An arginine projects from a helix of the Streptomyces anti-anti-sigma factor, with valines and an isoleucine nearby. This protein is the target, and the site also takes in loops bearing aromatic and acidic residues. The binder is a 91-residue minibinder that meets it mainly through its second and third helices. All structures here are computer models, and the effects on binding are predictions from those models, not measurements.

Target sequence: MTHIPSPCRVRDVPGRGTLFVLPPEIDLSNAPALCAGVLAHAAARPARLRLLVLDLTQTEFMDSQGARLVLDVLHRLPPHIRLRVAAAPYGIPRRVLEVTGVRRDVPVYDDPEQALRA

Starting binder sequence: NIYEKFINIFKMAIEEFRKKYPNGDYEEYKLKEFLELFDILQEAIKKFAEENGFENEEEKEELKKFRKAIKELFKEFLKEIVKEKKKKKKN

Predicted complex (target, then binder):
Amino acid sequence: MTHIPSPCRVRDVPGRGTLFVLPPEIDLSNAPALCAGVLAHAAARPARLRLLVLDLTQTEFMDSQGARLVLDVLHRLPPHIRLRVAAAPYGIPRRVLEVTGVRRDVPVYDDPEQALRA
Amino acid sequence: NIYEKFINIFKMAIEEFRKKYPNGDYEEYKLKEFLELFDILQEAIKKFAEENGFENEEEKEELKKFRKAIKELFKEFLKEIVKEKKKKKKN
Repeated sequence: MTHIPSPCRVRDVPGRGTLFVLPPEIDLSNAPALCAGVLAHAAARPARLRLLVLDLTQTEFMDSQGARLVLDVLHRLPPHIRLRVAAAPYGIPRRVLEVTGVRRDVPVYDDPEQALRA
Repeated sequence: NIYEKFINIFKMAIEEFRKKYPNGDYEEYKLKEFLELFDILQEAIKKFAEENGFENEEEKEELKKFRKAIKELFKEFLKEIVKEKKKKKKN
């Protein structure tokens, strides 16, 4: 079920965390709304939530606004919630996160199951 | 028009990058600088549109087409960058 303005898919994984599947493209047109949506969904979860994963493995294009999205989420999440990212090894999102230095601040995994299990 | 000038400038910047680093041997900060150029360009376009107050659908549609064209150029450039990185890792 698609809901406007629900820009991403959310999956709660019992005992592990919440997974956010980001859209095929991330740029200036949608990055602020995606950030707000992620933070709103996180705030709606029980206080015991400890892990949030941003899944970029379905994202085919991302520019520096996507890197900013990850950092904005990191900086605005409550400190008890850990942030991890999933990004395919040879995808555009992975390369963008590498060159912008986001990987220094947020752990990046090859796929969402790895990010959830780590 | 001005949008065509921006597109051509960005195309030239992409070609200069390709020419300078034909074997994909750029330092990572050079690619970071290129990402920042794209960001600056998109912000400049946004500010131009806001300051000029587009009032008709033709102007709004022209801006939309222009932003899409710039994004497609950048997307294809990044695909090329990623493809070259994958080849180097496998070799």

Mutations are always in the binder. Each variant is made from, and compared with, the best design so far, called the parent sequence.

The first variant is F38D+K71R. F38, on helix 2, rests against target D63, while K71, on helix 3, forms salt bridges with target E25 and D27 and touches target F61. The variant ranks far lower and is dropped. R71 keeps the salt bridges, but D38 puts a negative charge beside target D63. That repulsion, together with the loss of the ring, is the likelier cause.

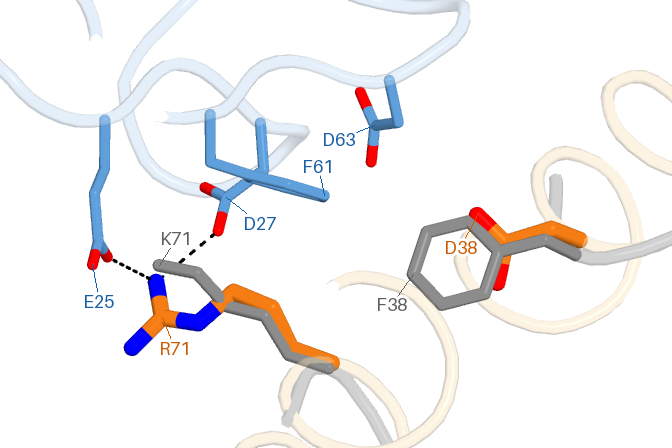
F38D+K71R near target E25, D27, F61 and D63, with old side chains gray, new ones orange and target residues blue. Here and below, any dashes link polar atoms that lie close in one sampled model; some don't hold up in repeat predictions, and the text doesn't count them.

L35I+L78P replaces two leucines: L35 on helix 2 contacts target V96 and V99, and L78 on helix 3 contacts target F61 and I92. The pair is predicted to impair binding severely. No reliable pose emerges. Proline lacks the backbone NH that a helix needs, so P78 may distort helix 3 as well as removing a hydrophobic contact.

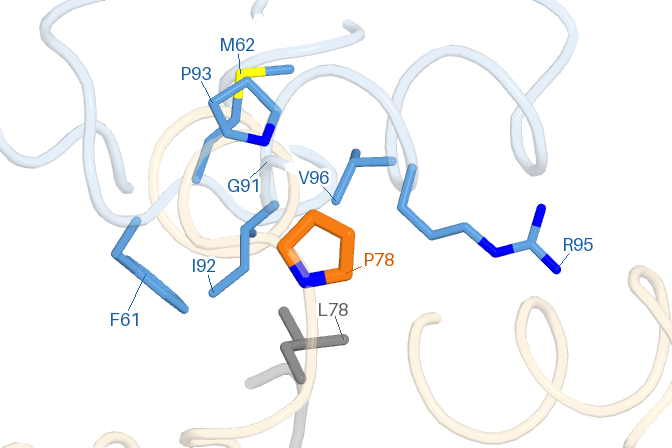
L78P, with the variant laid onto the earlier pose, among target F61, I92, R95 and V96.

L78R+K85P changes that same leucine along with K85, which lies against the like-charged target R95 and pairs with target E98. This is a much poorer predicted binder, and the model cannot place it with confidence. A charge facing hydrophobic target residues and a proline in helix 3 could each be responsible.

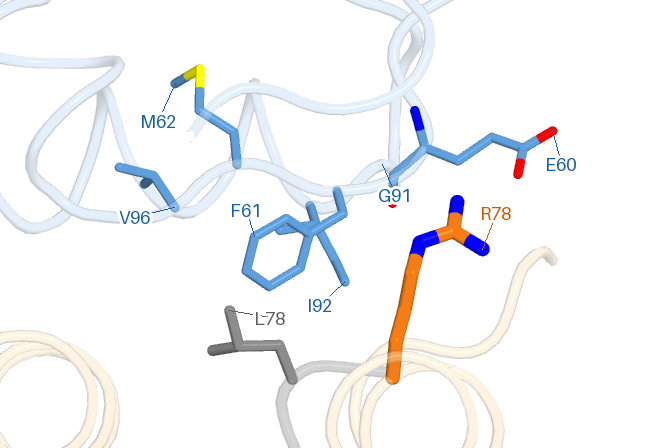
L78R beside target E60, F61, M62, G91, I92 and V96.

In F74E+K85R, the lysine changes together with F74, a helix 3 ring lying on target F61 and D63. The result ranks far below the parent sequence. Its docking is uncertain, but E74 would plausibly trade aromatic packing for repulsion from target D63, while R85 would leave a positive charge near target R95.

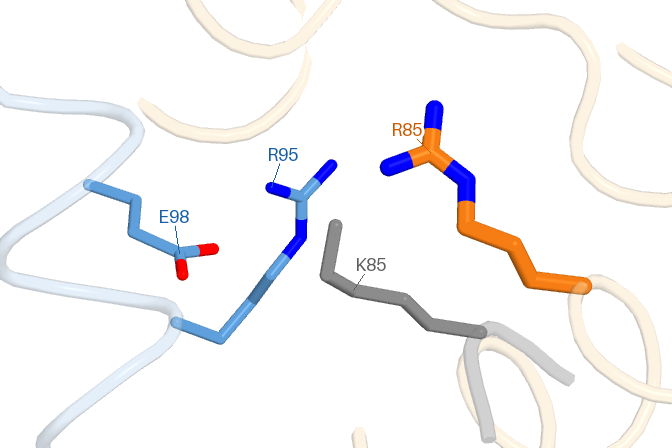
K85R, with the variant laid onto the earlier pose, near target R95 and E98.

E43H+K85D reverses the charge at position 85 and replaces E43, which only grazes target L28 and Q65 from helix 2. It is predicted to improve binding and becomes the parent sequence. D85 forms a salt bridge with target R95 and leans on target Y90, while H43 settles against target L28. Turning repulsion into attraction is an appealing explanation, though the histidine's packing may share the credit.

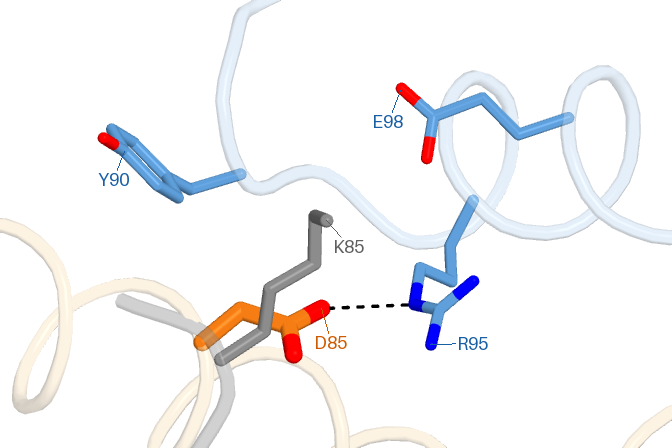
K85D with target Y90, R95 and E98.

E28Y+V82P alters E28, a helix 2 residue now only lightly touching target R95 and V99, and V82, which sits on helix 3 against target Y90, I92 and R95. Predicted binding falls sharply. The pose shifts, with Y28 hydrogen-bonding to the backbone of target T100 and P82 hardly reaching target R95. The tyrosine's new contacts apparently cannot make up for the lost valine packing and a proline in the helix.

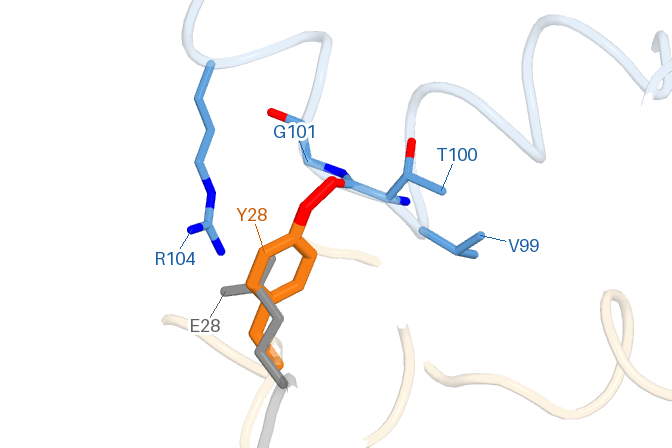
E28Y, with the old binder laid onto the new pose, near target V99, T100, G101 and R104.

Y26F+K64Q removes the hydroxyl from Y26, a loop residue hydrogen-bonded to target R95, and changes K64, which has no consistent target contact. The variant is a better predicted binder, so both mutations are carried forward. F26 just brushes target R95, and Q64 makes no lasting contact. The hydrogen bond seems dispensable, but the contacts do not explain the gain.

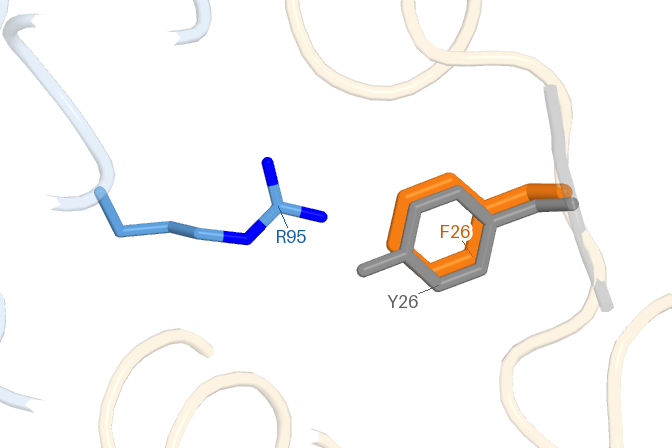
Y26F beside target R95.

E28D+K89A shortens two side chains. In the current parent sequence, E28 forms a salt bridge with target R95, and K89 touches target Y90 from helix 3. The ranking is essentially unchanged, and the parent sequence stays. D28 preserves the bridge and adds contact with target V99, while A89 still reaches target Y90, suggesting that neither position needs the extra length.

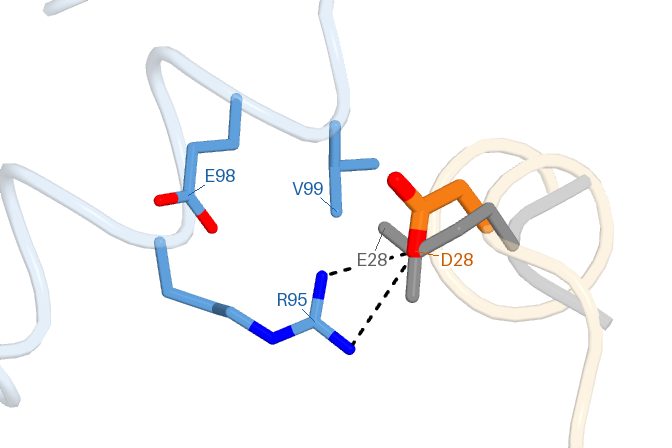
E28D with target R95, E98 and V99.

L31I+K71V changes L31, which lies on target R95 and V99 from helix 2, and the lysine paired with target E25 and D27. This variant ranks much lower. I31 keeps only target V99, and V71 retains target F61 but cannot form salt bridges. Either loss could matter, and both new residues are β-branched, a shape less suited to helices.

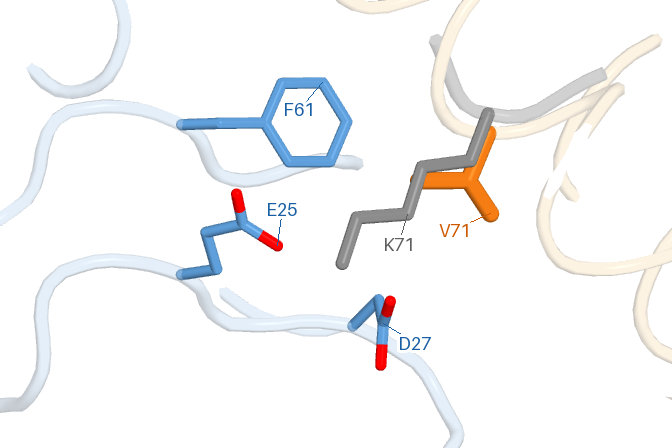
K71V near target E25, D27 and F61.

V82F+K89F puts rings in place of two residues that both touch target Y90. The combination is predicted to impair binding greatly. F82 still meets target I92 and R95, but neither phenylalanine holds target Y90, and binder D85 loses it too. The larger side chains may keep this end of helix 3 from seating against the target loop.

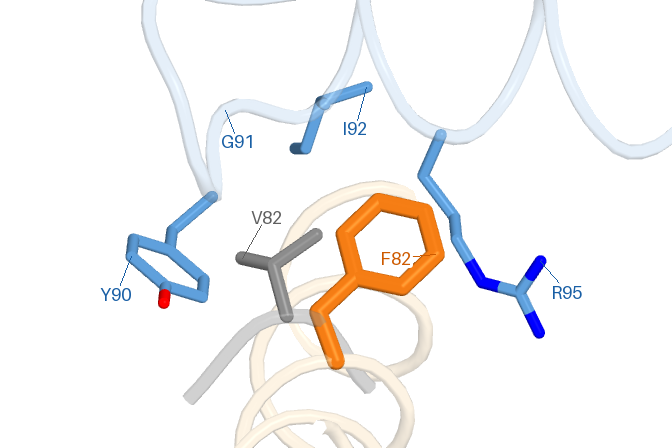
V82F among target Y90, G91, I92 and R95.

E28D+L78G shortens the acid paired with target R95 and strips away the side chain that covers target F61 and I92. It is a far poorer predicted binder, with no dependable pose. Since E28D is tolerated alongside K89A, suspicion falls on glycine, which would leave a gap in the hydrophobic contact and loosen the helix.

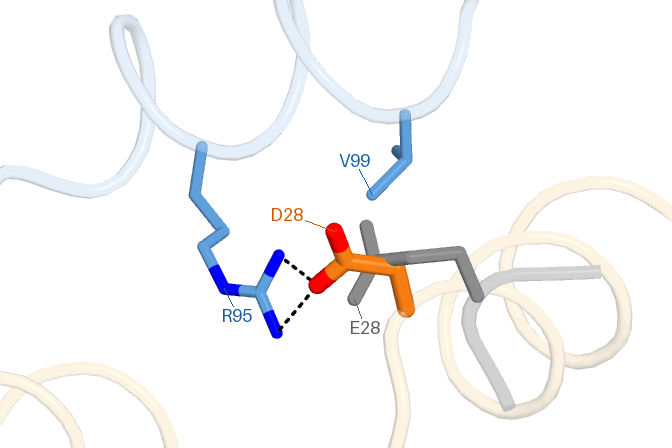
E28D near target R95 and V99.

F26R+R67K involves two peripheral residues: F26 skims target R95, and R67 on helix 3 has no stable target contact. The variant falls far down the ranking. Neither new residue engages the target, and binder E28 loses its salt bridge to target R95. R26 might compete for that glutamate or repel the target arginine, but the contacts do not settle the cause.

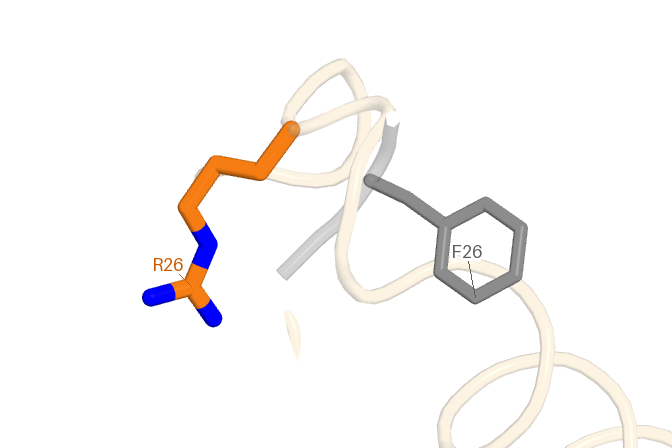
F26R, with the old binder laid onto the new pose and no target residue close enough to be drawn.

K32S+D39E acts on helix 2, where K32 lies against target V99 and D39 hydrogen-bonds to target S64 and Q65. A large loss of binding is predicted. E39 keeps the hydrogen bonds, S32 scarcely reaches target V99, and binder V82 and D85 lose contact with target R95 and Y90, respectively. Reduced cover for the target valine may contribute, or the longer acid may nudge the binder out of position.

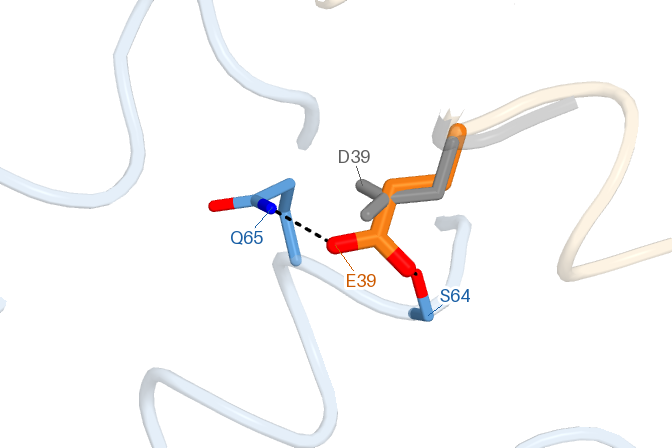
D39E with target S64 and Q65.

F38L+K71E swaps the ring on target D63 for leucine and reverses the charge that faces target E25 and D27. The pair ranks far lower. L38 still touches target D63, but E71 sits among target E25, D27 and D63, all negative like itself. Binder R67 and K68 pick up salt bridges with this patch, apparently too little to offset the repulsion.

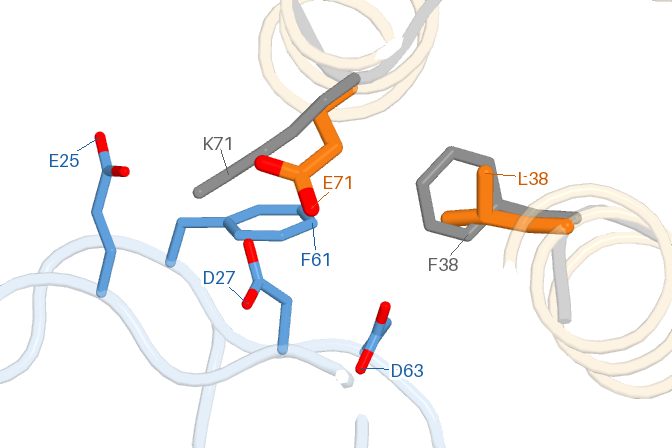
F38L+K71E near target E25, D27, F61 and D63.

A44Q+V82T combines a change at A44, a helix 2 residue without regular target contact, with one at the valine between target Y90, I92 and R95. The variant is a much poorer predicted binder. Q44 does not engage the target, and both T82 and binder D85 lose target Y90. Threonine is close to valine in size, so its polarity may be the problem, although an indirect effect of Q44 remains possible.

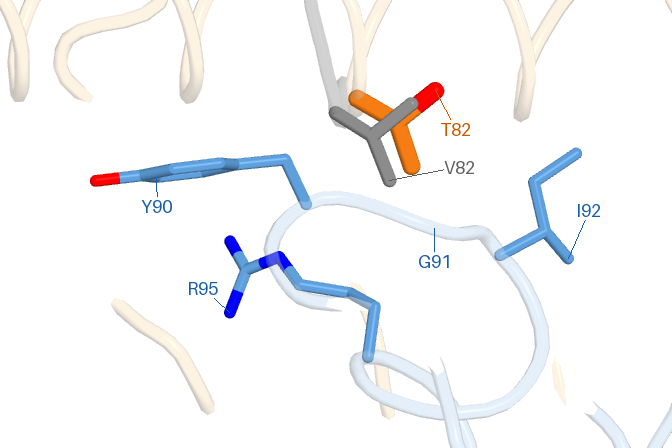
V82T among target Y90, G91, I92 and R95.

K79R+V82Q changes the same valine and K79, which makes glancing contact with target I92. It ranks lower than the parent sequence. R79 behaves much like the lysine, while Q82 hydrogen-bonds to the backbone of target Y90 but gives up the valine's packing. A polar bond seems a poor exchange for a close nonpolar fit here.

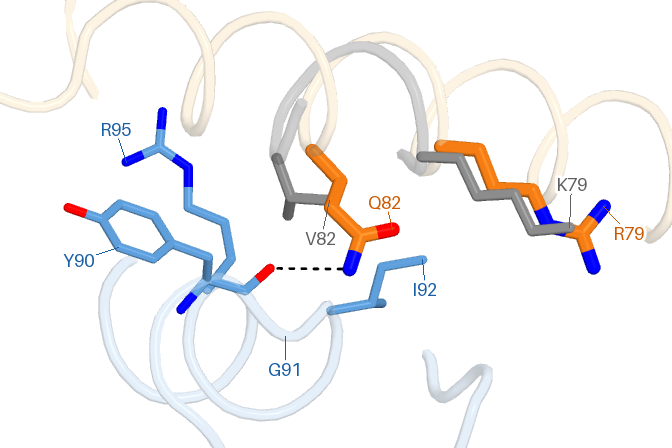
K79R+V82Q near target Y90, G91, I92 and R95.

E28D+I81V trims two partners of target R95: the glutamate that pairs with it and I81, which lies against it from helix 3. This is predicted to impair binding. D28 keeps the salt bridge and touches target V99, and V81 still contacts the arginine. Given the neutral result of E28D+K89A, the smaller surface of V81 is the likelier cause, though no variant isolates it.

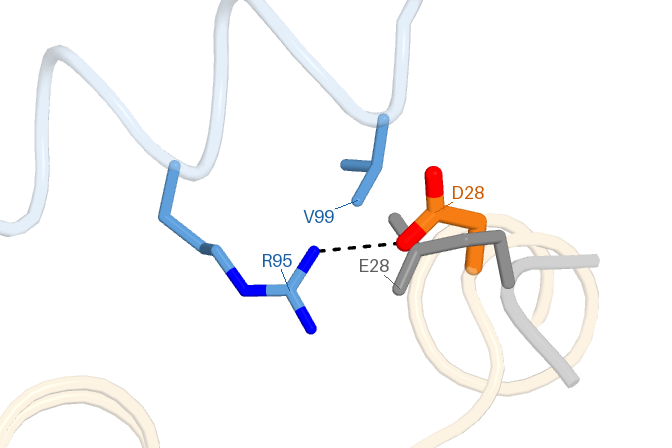
E28D beside target R95 and V99.

K32E+L35A replaces two helix 2 residues that both rest on target V99. The variant ranks far lower, and its position on the target is unresolved. Alanine probably leaves the valine poorly covered, and E32 may be unwelcome near target E98.

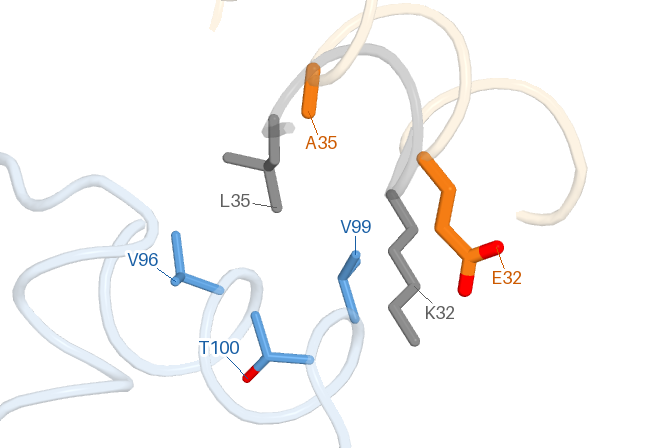
K32E+L35A near target V96, V99 and T100.

The best design overall carries Y26F+E43H+K64Q+K85D. It is a better predicted binder than the starting design, and its interface is modelled with confidence.

Final binder sequence: NIYEKFINIFKMAIEEFRKKYPNGDFEEYKLKEFLELFDILQHAIKKFAEENGFENEEEKEELQKFRKAIKELFKEFLKEIVKEDKKKKKN

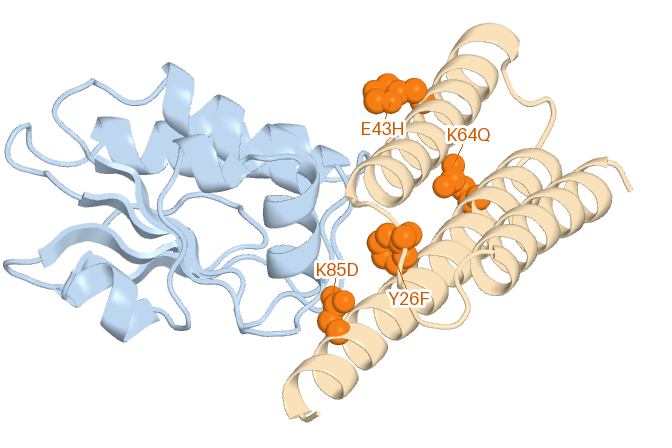
The final complex, with the target pale blue, the binder pale orange and side chains that differ from the start as orange spheres.

The predictions favor a binder that surrounds target R95, with acids at binder positions 28 and 85 and nonpolar packing from L31, I81 and V82. They also favor covering the target's hydrophobic residues: binder F74 and L78 on target F61, L78 and V82 on target I92, and L31, K32 and L35 on target V99. Valine is the preferred residue at position 82, since every replacement tried loses its packing against target Y90 and belongs to a lower-ranked variant.

Around the edges, the favored design answers target E25 and D27 with positive charge from K71, backed by K75 at target E25. It sets F38 against target D63, D39 at target S64 and Q65, and H43 on target L28, and keeps an uncharged ring at position 26. Position 89 appears to tolerate alanine.

Because the mutations come in pairs, these preferences for individual residues are inferences. The predictions argue against acids facing the target's E25, D27 and D63, proline or glycine in helix 3, smaller side chains over target V99, and bulky or polar residues at position 82.